# Tuning a minibinder against a bacterial cysteine methyltransferase

The target is a bacterial cysteine methyltransferase, or possibly one domain of it. Its binding site spans helices and loops, mixing hydrophobic side chains with several acidic ones.

Target sequence: MIARELILETVMRIPEGRVATYGQVARAAGLPGRARLVGKSLRGLGAESIVPWQRVLGAGGRISIPDAQTARLQRDLLQDEGVRFSGKRVLLAGQLWDEGLDD

Starting minibinder, 78 residues: MEDIDKFLDKFDDDSARKLFKEFKKEFKEIIKKNKDDKKPAIKELRRLVQKYLSENRDFRKYFKVFAEFYEEILKELK

Predicted structure:
Amino acid sequence: MIARELILETVMRIPEGRVATYGQVARAAGLPGRARLVGKSLRGLGAESIVPWQRVLGAGGRISIPDAQTARLQRDLLQDEGVRFSGKRVLLAGQLWDEGLDD
Amino acid sequence: MEDIDKFLDKFDDDSARKLFKEFKKEFKEIIKKNKDDKKPAIKELRRLVQKYLSENRDFRKYFKVFAEFYEEILKELK
Repeated sequence: MIARELILETVMRIPEGRVATYGQVARAAGLPGRARLVGKSLRGLGAESIVPWQRVLGAGGRISIPDAQTARLQRDLLQDEGVRFSGKRVLLAGQLWDEGLDD
Repeated sequence: MEDIDKFLDKFDDDSARKLFKEFKKEFKEIIKKNKDDKKPAIKELRRLVQKYLSENRDFRKYFKVFAEFYEEILKELK
């Protein structure tokens, strides 16, 4: 599979109510260090995509999407899944996907 | 049979072809159930794909083919 397909397959495996960082997805996809490629691969997916792109976050639980409407959509979708926030950031403790973590 | 021939030829073994037929049936049932309302259909379809990914090694192995199938169907819902 090419890199984008590895990334999309990996993101599809993140369970509802769990989140992952871009770096975490890259590692789980077998592409360590390719966090920017993860972001590029998920760009342009919308609310009607079955790829759960909303579950992928910047470091520290940050919603990193520059487009304000898409950032609000990501927050709304995560809240609908029961994901908890502290201010603008997702609380990662207790909500991180358990694959692709650093040892 | 003739309506799925183009995807069946992309699998190398009969267990993967059987899995595709089962997935296609469930996928189409969800679409039929949700006729014009895309939002509930998308949630159910996502859960179906996640279930198959977690339960079936062949689904993960042939993910490109399964994705080609369901992306084609999702385009037709527009």

All structures and binding outcomes here are computed predictions, not laboratory measurements.

At the start, the binder's third helix lies across target Met12 and the loop holding target Glu48 and Ile50. Its fourth helix also meets that loop and reaches target Glu5 and Glu9. Each mutant is built from and compared with the parent, the best design so far.

## 1. Lys43Val + Arg46Tyr

Lys43Val + Arg46Tyr is predicted to weaken binding sharply. In the parent, Arg46 hydrogen-bonds to the backbone of target Ser49 and Ile50, while Lys43 only grazes target Asp80. Tyrosine may be a poor substitute for arginine's flexible hydrogen-bond donors, but the mutant cannot be placed reliably.

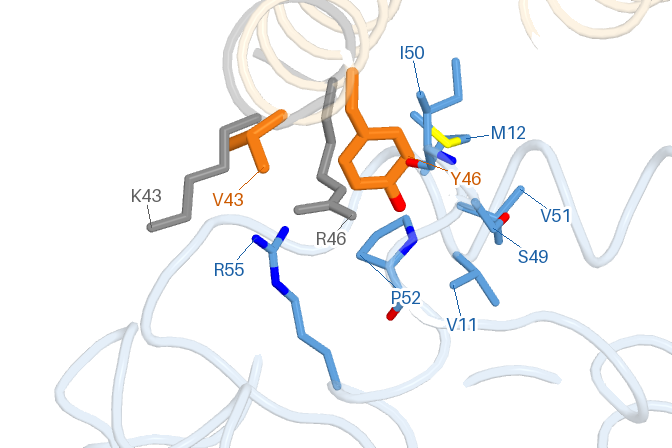
Lys43Val + Arg46Tyr overlaid on the parent's pose near target Ser49, Ile50 and Pro52, with old side chains gray, new ones orange and target residues blue. Here and below, any dashes link polar atoms that lie close in one sampled model; some don't hold up in repeat predictions, and the text doesn't count them.

## 2. Arg46Trp + Arg60Lys

Arg46Trp + Arg60Lys is expected to reduce affinity greatly. Besides replacing Arg46, it shortens binder loop residue Arg60, which forms a salt bridge with target Glu9 and rests against target Arg13. No dependable pose emerges, and either edit could be responsible.

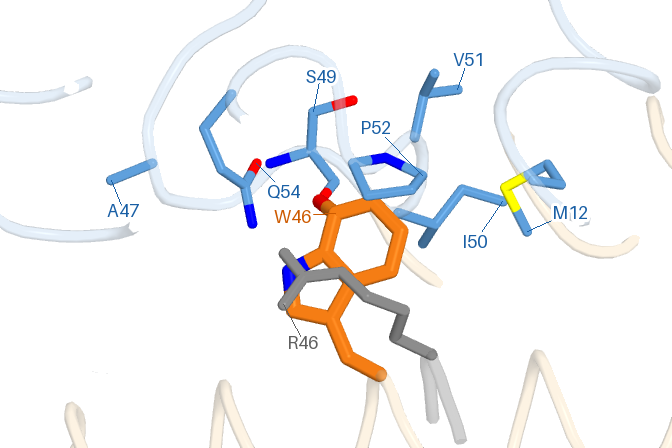
Arg46Trp near target Ser49, Ile50 and Pro52.

## 3. Gln50Trp + Phe63Leu

With Gln50Trp + Phe63Leu, predicted binding weakens. The parent's Gln50 hydrogen-bonds to the backbone of target Met12 and Ile14, and its Phe63, on the fourth helix, covers target Leu8, Glu9 and Met12. Tryptophan might crowd one spot while leucine underfills the other, though the mutant's pose is uncertain.

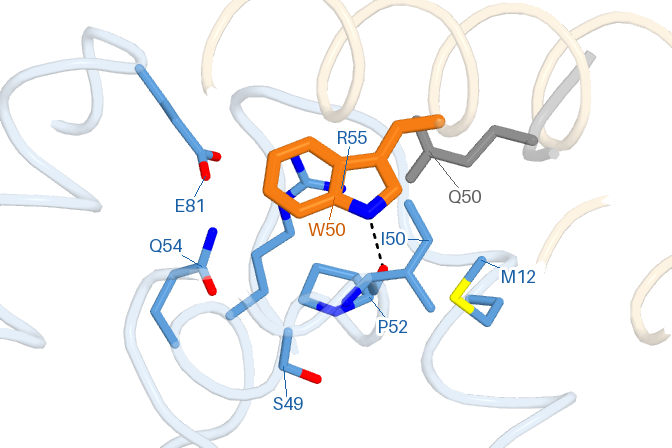
Gln50Trp near target Met12, Ile50 and Pro52.

## 4. Arg60Asn + Phe63Leu

Arg60Asn + Phe63Leu lowers the expected affinity. Both original residues contact target Glu9. Short, neutral asparagine cannot form a salt bridge, and leucine offers less surface than phenylalanine, but there is no trustworthy pose to test either explanation.

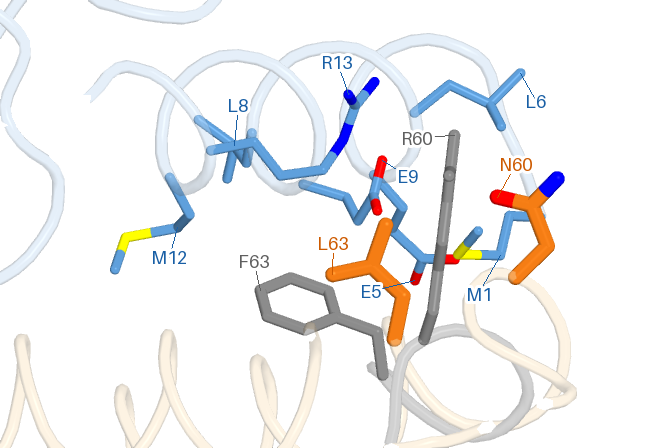
Arg60Asn + Phe63Leu overlaid on the parent's pose near target Glu9, Met12 and Arg13.

## 5. Lys38Arg + Ser54Thr

Lys38Arg + Ser54Thr is predicted to strengthen binding. On the binder's third helix, Arg38 keeps the salt bridge to target Glu48, and Thr54 leans on target Arg13, where serine made no lasting contact. Binder Phe63 gains contact with target Met1 and Glu5, while binder Arg46 moves a backbone hydrogen bond from target Ile50 to Ala47.

Threonine's extra methyl or arginine's broader charged tip may help. Both edits enter the new parent.

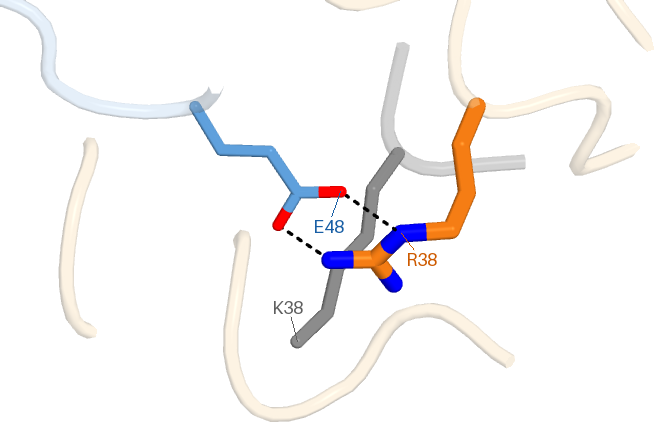
Lys38Arg beside target Glu48.

## 6. Arg46Trp + Glu71Asp

Arg46Trp + Glu71Asp is expected to reduce affinity. Tryptophan spreads over target Ile50, Pro52, Gln54 and Arg55 and bonds to the Ile50 backbone, but gives up arginine's bonds to target Ala47 and Ser49. Binder Asp71 loses a faint contact with target Ile50. The wider packing may not repay the lost hydrogen bonds.

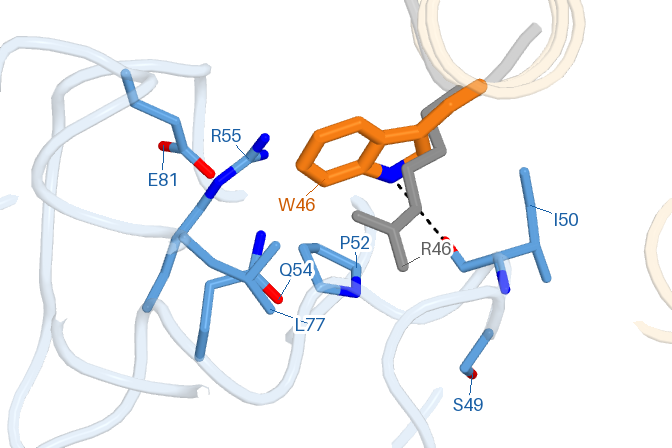
Arg46Trp near target Ile50, Pro52, Gln54 and Arg55.

## 7. Asp3Val + Phe63Leu

For Asp3Val + Phe63Leu, the prediction is weaker binding. Binder position 3 has no stable target contact either way. Leu63 still meets target Glu9 and Met12 but no longer reaches Met1 or Glu5, and binder Arg60 loses its salt bridge. Removing the aromatic ring is the likelier cause.

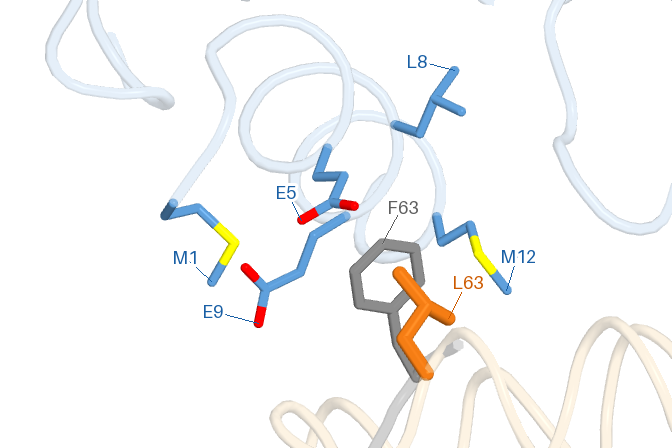
Phe63Leu near target Met1, Glu5, Glu9 and Met12.

## 8. Arg60Leu + Leu74Ile

Arg60Leu + Leu74Ile is predicted to weaken binding. Leu60 stays against target Arg13 but has no charge to pair with target Glu9, a plausible reason for the decline. On the binder's fourth helix, Ile74 makes fuller contact with target Glu48, while binder Gln50 loses its hydrogen bonds to the target backbone.

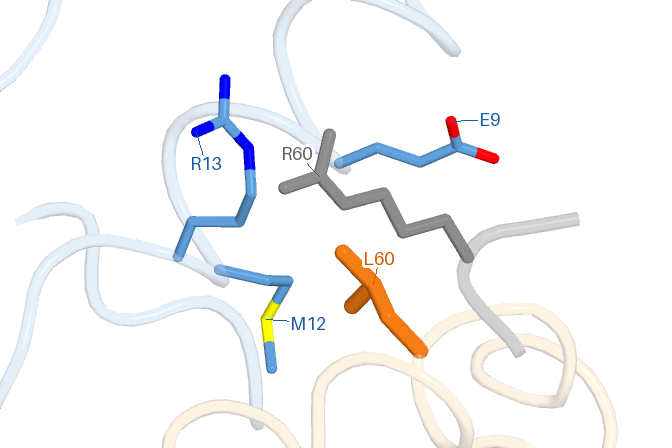
Arg60Leu near target Glu9, Met12 and Arg13.

## 9. Arg47Glu + Ile73Val

Arg47Glu + Ile73Val leaves expected affinity about the same, and the parent stays. The charge reversal turns a salt bridge with target Glu16 into a meeting of like charges, but binder Lys43 picks up that glutamate, perhaps compensating. Binder position 73 remains off the interface. Binder Gln50 again loses its hydrogen bonds, suggesting they are dispensable.

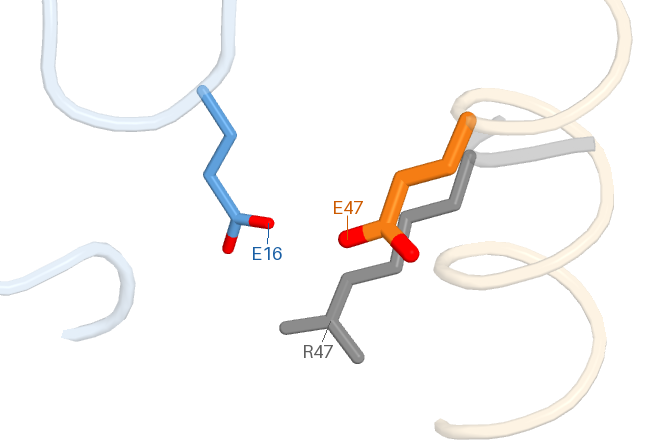
Arg47Glu beside target Glu16.

## 10. Ile42Lys + Lys43Tyr

Ile42Lys + Lys43Tyr brings a large drop in predicted affinity. Lys42 only brushes target Glu48, where isoleucine packed, and Tyr43 trades a salt bridge with target Asp80 for a hydrogen bond and packing. The binder shifts, and its Arg38 parts from target Glu48. Adding a positive charge near an acid does not guarantee a salt bridge.

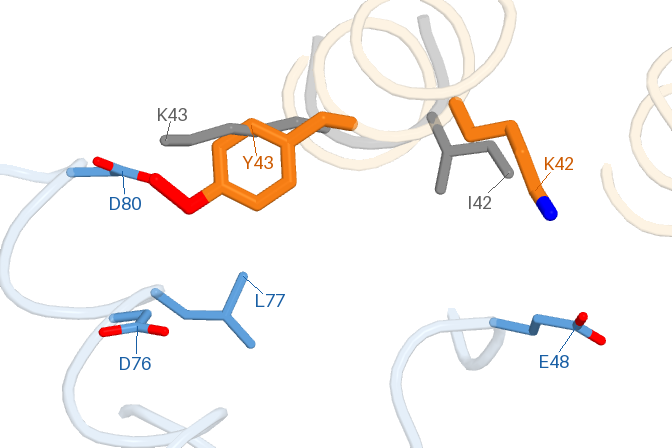
Ile42Lys + Lys43Tyr near target Glu48 and Asp80, with the parent overlaid on the mutant's pose.

## 11. Arg60Tyr + Tyr70Leu

Arg60Tyr + Tyr70Leu is expected to reduce affinity severely. The parent's Tyr70, on the fourth helix, lies against target Ile50 and hydrogen-bonds to the backbone of target Glu48. Losing that hydroxyl along with the charge of binder Arg60 may loosen both sides of the interface, although the mutant's placement is unreliable.

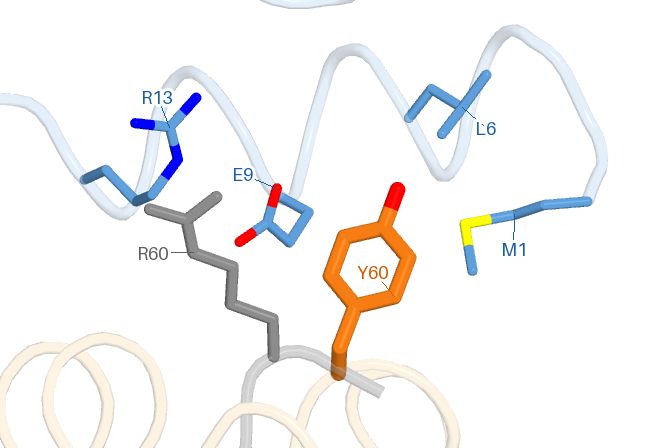
Arg60Tyr near target Glu9 and Arg13.

## 12. Leu53Met + Arg60Lys

With Leu53Met + Arg60Lys, binding is predicted to weaken. Binder Met53 settles against target Met12, which leucine hardly reached. Lys60, however, loses the salt bridge to target Glu9 while remaining near positive target Arg13. Charge alone seems insufficient here, and arginine's reach may matter.

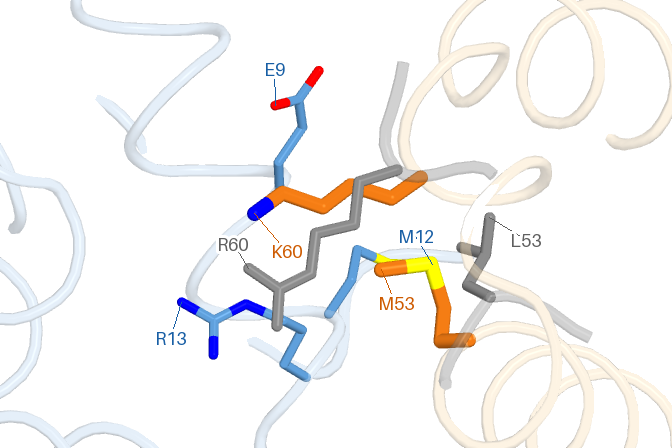
Leu53Met + Arg60Lys near target Glu9, Met12 and Arg13.

## 13. Lys43Arg + Gln50Gly

Lys43Arg + Gln50Gly is expected to enhance affinity. Arg43 exchanges the salt bridge to target Asp80 for one to target Glu16, and hydrogen-bonds to the Asp80 backbone. Gly50 gives up glutamine's hydrogen bonds and only skims target Met12 and Arg13, while binder Leu53 gains contact with that arginine.

Glycine usually destabilizes a helix, so the new salt bridge or the freed space may outweigh that cost. Both edits carry forward.

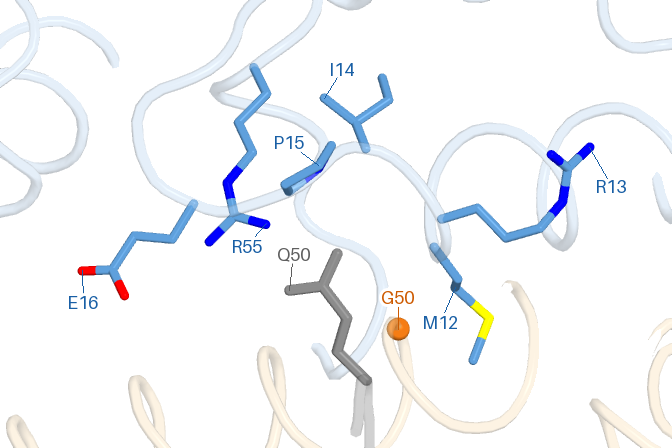
Gln50Gly near target Met12, Arg13 and Ile14.

## 14. Phe63Leu + Tyr70Phe

Phe63Leu + Tyr70Phe is predicted to weaken binding markedly. Leu63 again falls short of target Met1 and Glu5. Phe70 still covers target Ile50 but, lacking a hydroxyl, cannot bond to the backbone of target Glu48. The drop exceeds those of earlier Phe63Leu mutants, hinting that the hydroxyl matters, though the parents differ.

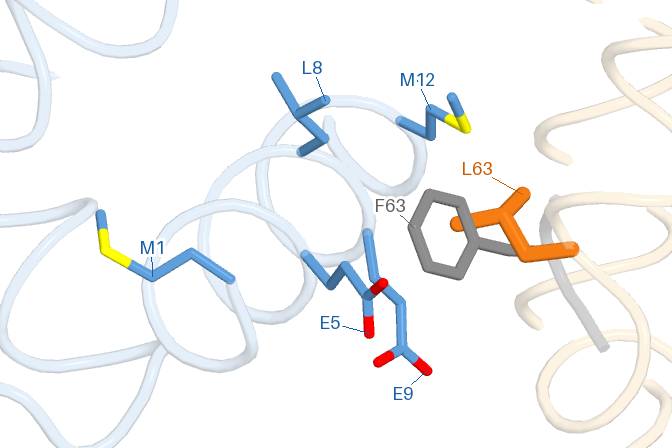
Phe63Leu among target Met1, Glu5, Leu8, Glu9 and Met12.

## 15. Ile42Val + Thr54Val

After Ile42Val + Thr54Val, expected affinity falls steeply. Val42 retains packing against target Glu48, and Val54 loses only a light touch on target Arg13, which hardly explains so large a drop. The cause may be indirect: binder Arg43 releases target Glu16, and binder Arg46 loses its bond to target Ala47.

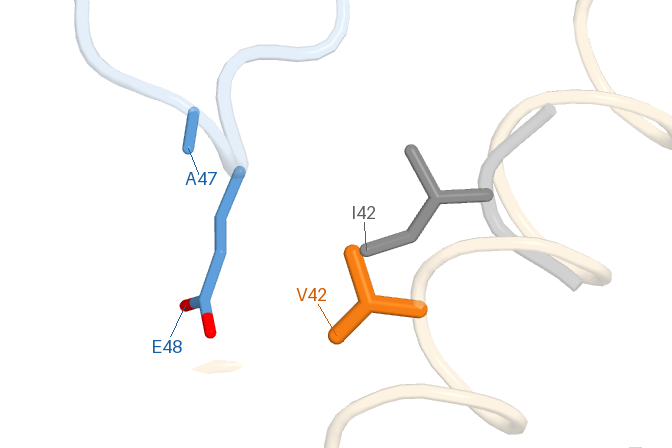
Ile42Val beside target Ala47 and Glu48.

## 16. Val49Ile + Arg60Tyr

Val49Ile + Arg60Tyr is expected to reduce affinity greatly. Binder Ile49 meets target Ile50 as valine did. Tyr60 bonds to the backbone of target Glu9 but cannot replace the salt bridge. Binder Arg43 and Arg46 again let go of target Glu16 and Ala47, respectively, so the cost may be spread across the interface.

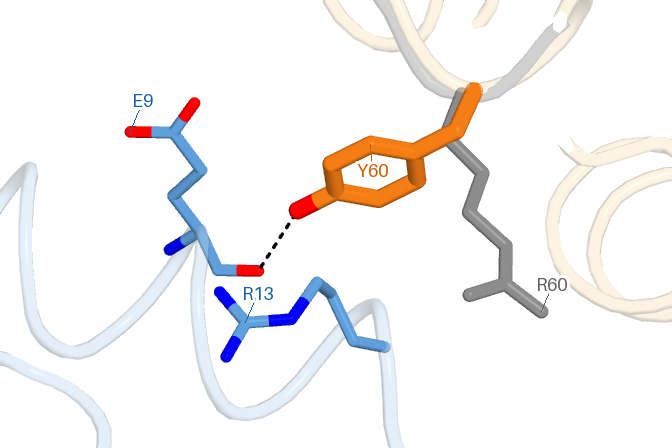
Arg60Tyr near target Glu9 and Arg13, with the parent overlaid on the mutant's pose.

## 17. Lys64Arg + Phe69Ile

Lys64Arg + Phe69Ile is predicted to strengthen binding. On the binder's fourth helix, Arg64 keeps lysine's packing and salt bridge with target Glu5, and position 69 has no persistent target contact before or after. Binder Arg46 stops packing against target Ile50. These contacts do not explain the gain. Both edits are kept.

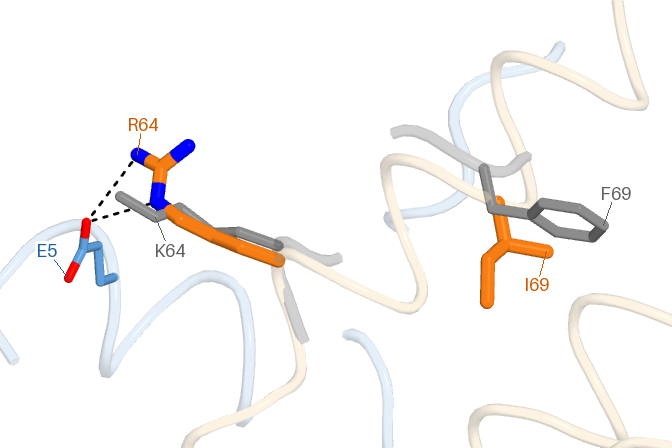
Lys64Arg + Phe69Ile shown with target Glu5.

## What this target wants

The best design is mutant 17, carrying Lys38Arg + Lys43Arg + Gln50Gly + Ser54Thr + Lys64Arg + Phe69Ile. It is predicted to bind far more strongly than the start, with a confidently modelled interface.

Final sequence: MEDIDKFLDKFDDDSARKLFKEFKKEFKEIIKKNKDDRKPAIRELRRLVGKYLTENRDFRKYFRVFAEIYEEILKELK

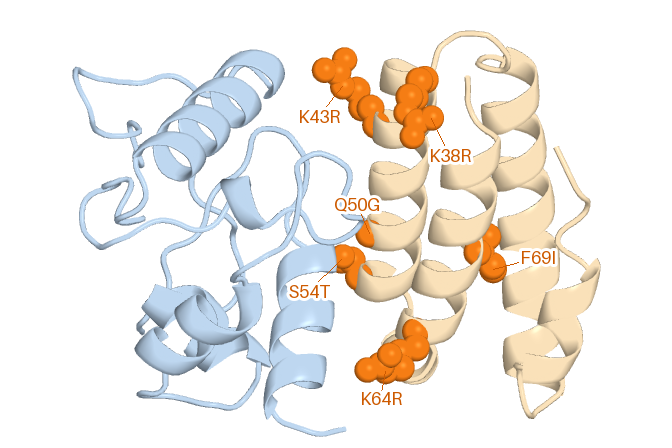
The final complex, with the target pale blue, the binder pale orange and side chains that differ from the start as orange spheres.

The predictions favor arginines facing the target's glutamates: binder Arg38 with target Glu48, Arg43 with target Glu16, Arg60 with target Glu9 and Arg64 with target Glu5. They also favor hydrogen-bond donors for the loop backbone from target Ala47 to Ser49, supplied by binder Arg46 and Tyr70.

For packing, they favor the broad ring of binder Phe63 over target Met1, Glu5, Glu9 and Met12. Aliphatic binder residues complete the surface: Ile42 against target Glu48, Val49 against target Ile50, and Leu53 against target Met12 and Arg13. Binder position 50 can do without a side chain, and position 47 tolerates a charge reversal in the one mutant that tests it.

Because the edits come in pairs, individual contributions remain inferences. Still, the predictions argue against aromatics at binder position 46, replacing Arg60 even with lysine, shrinking Phe63 or removing the Tyr70 hydroxyl. Every mutant with one of those changes is expected to bind more weakly than its parent.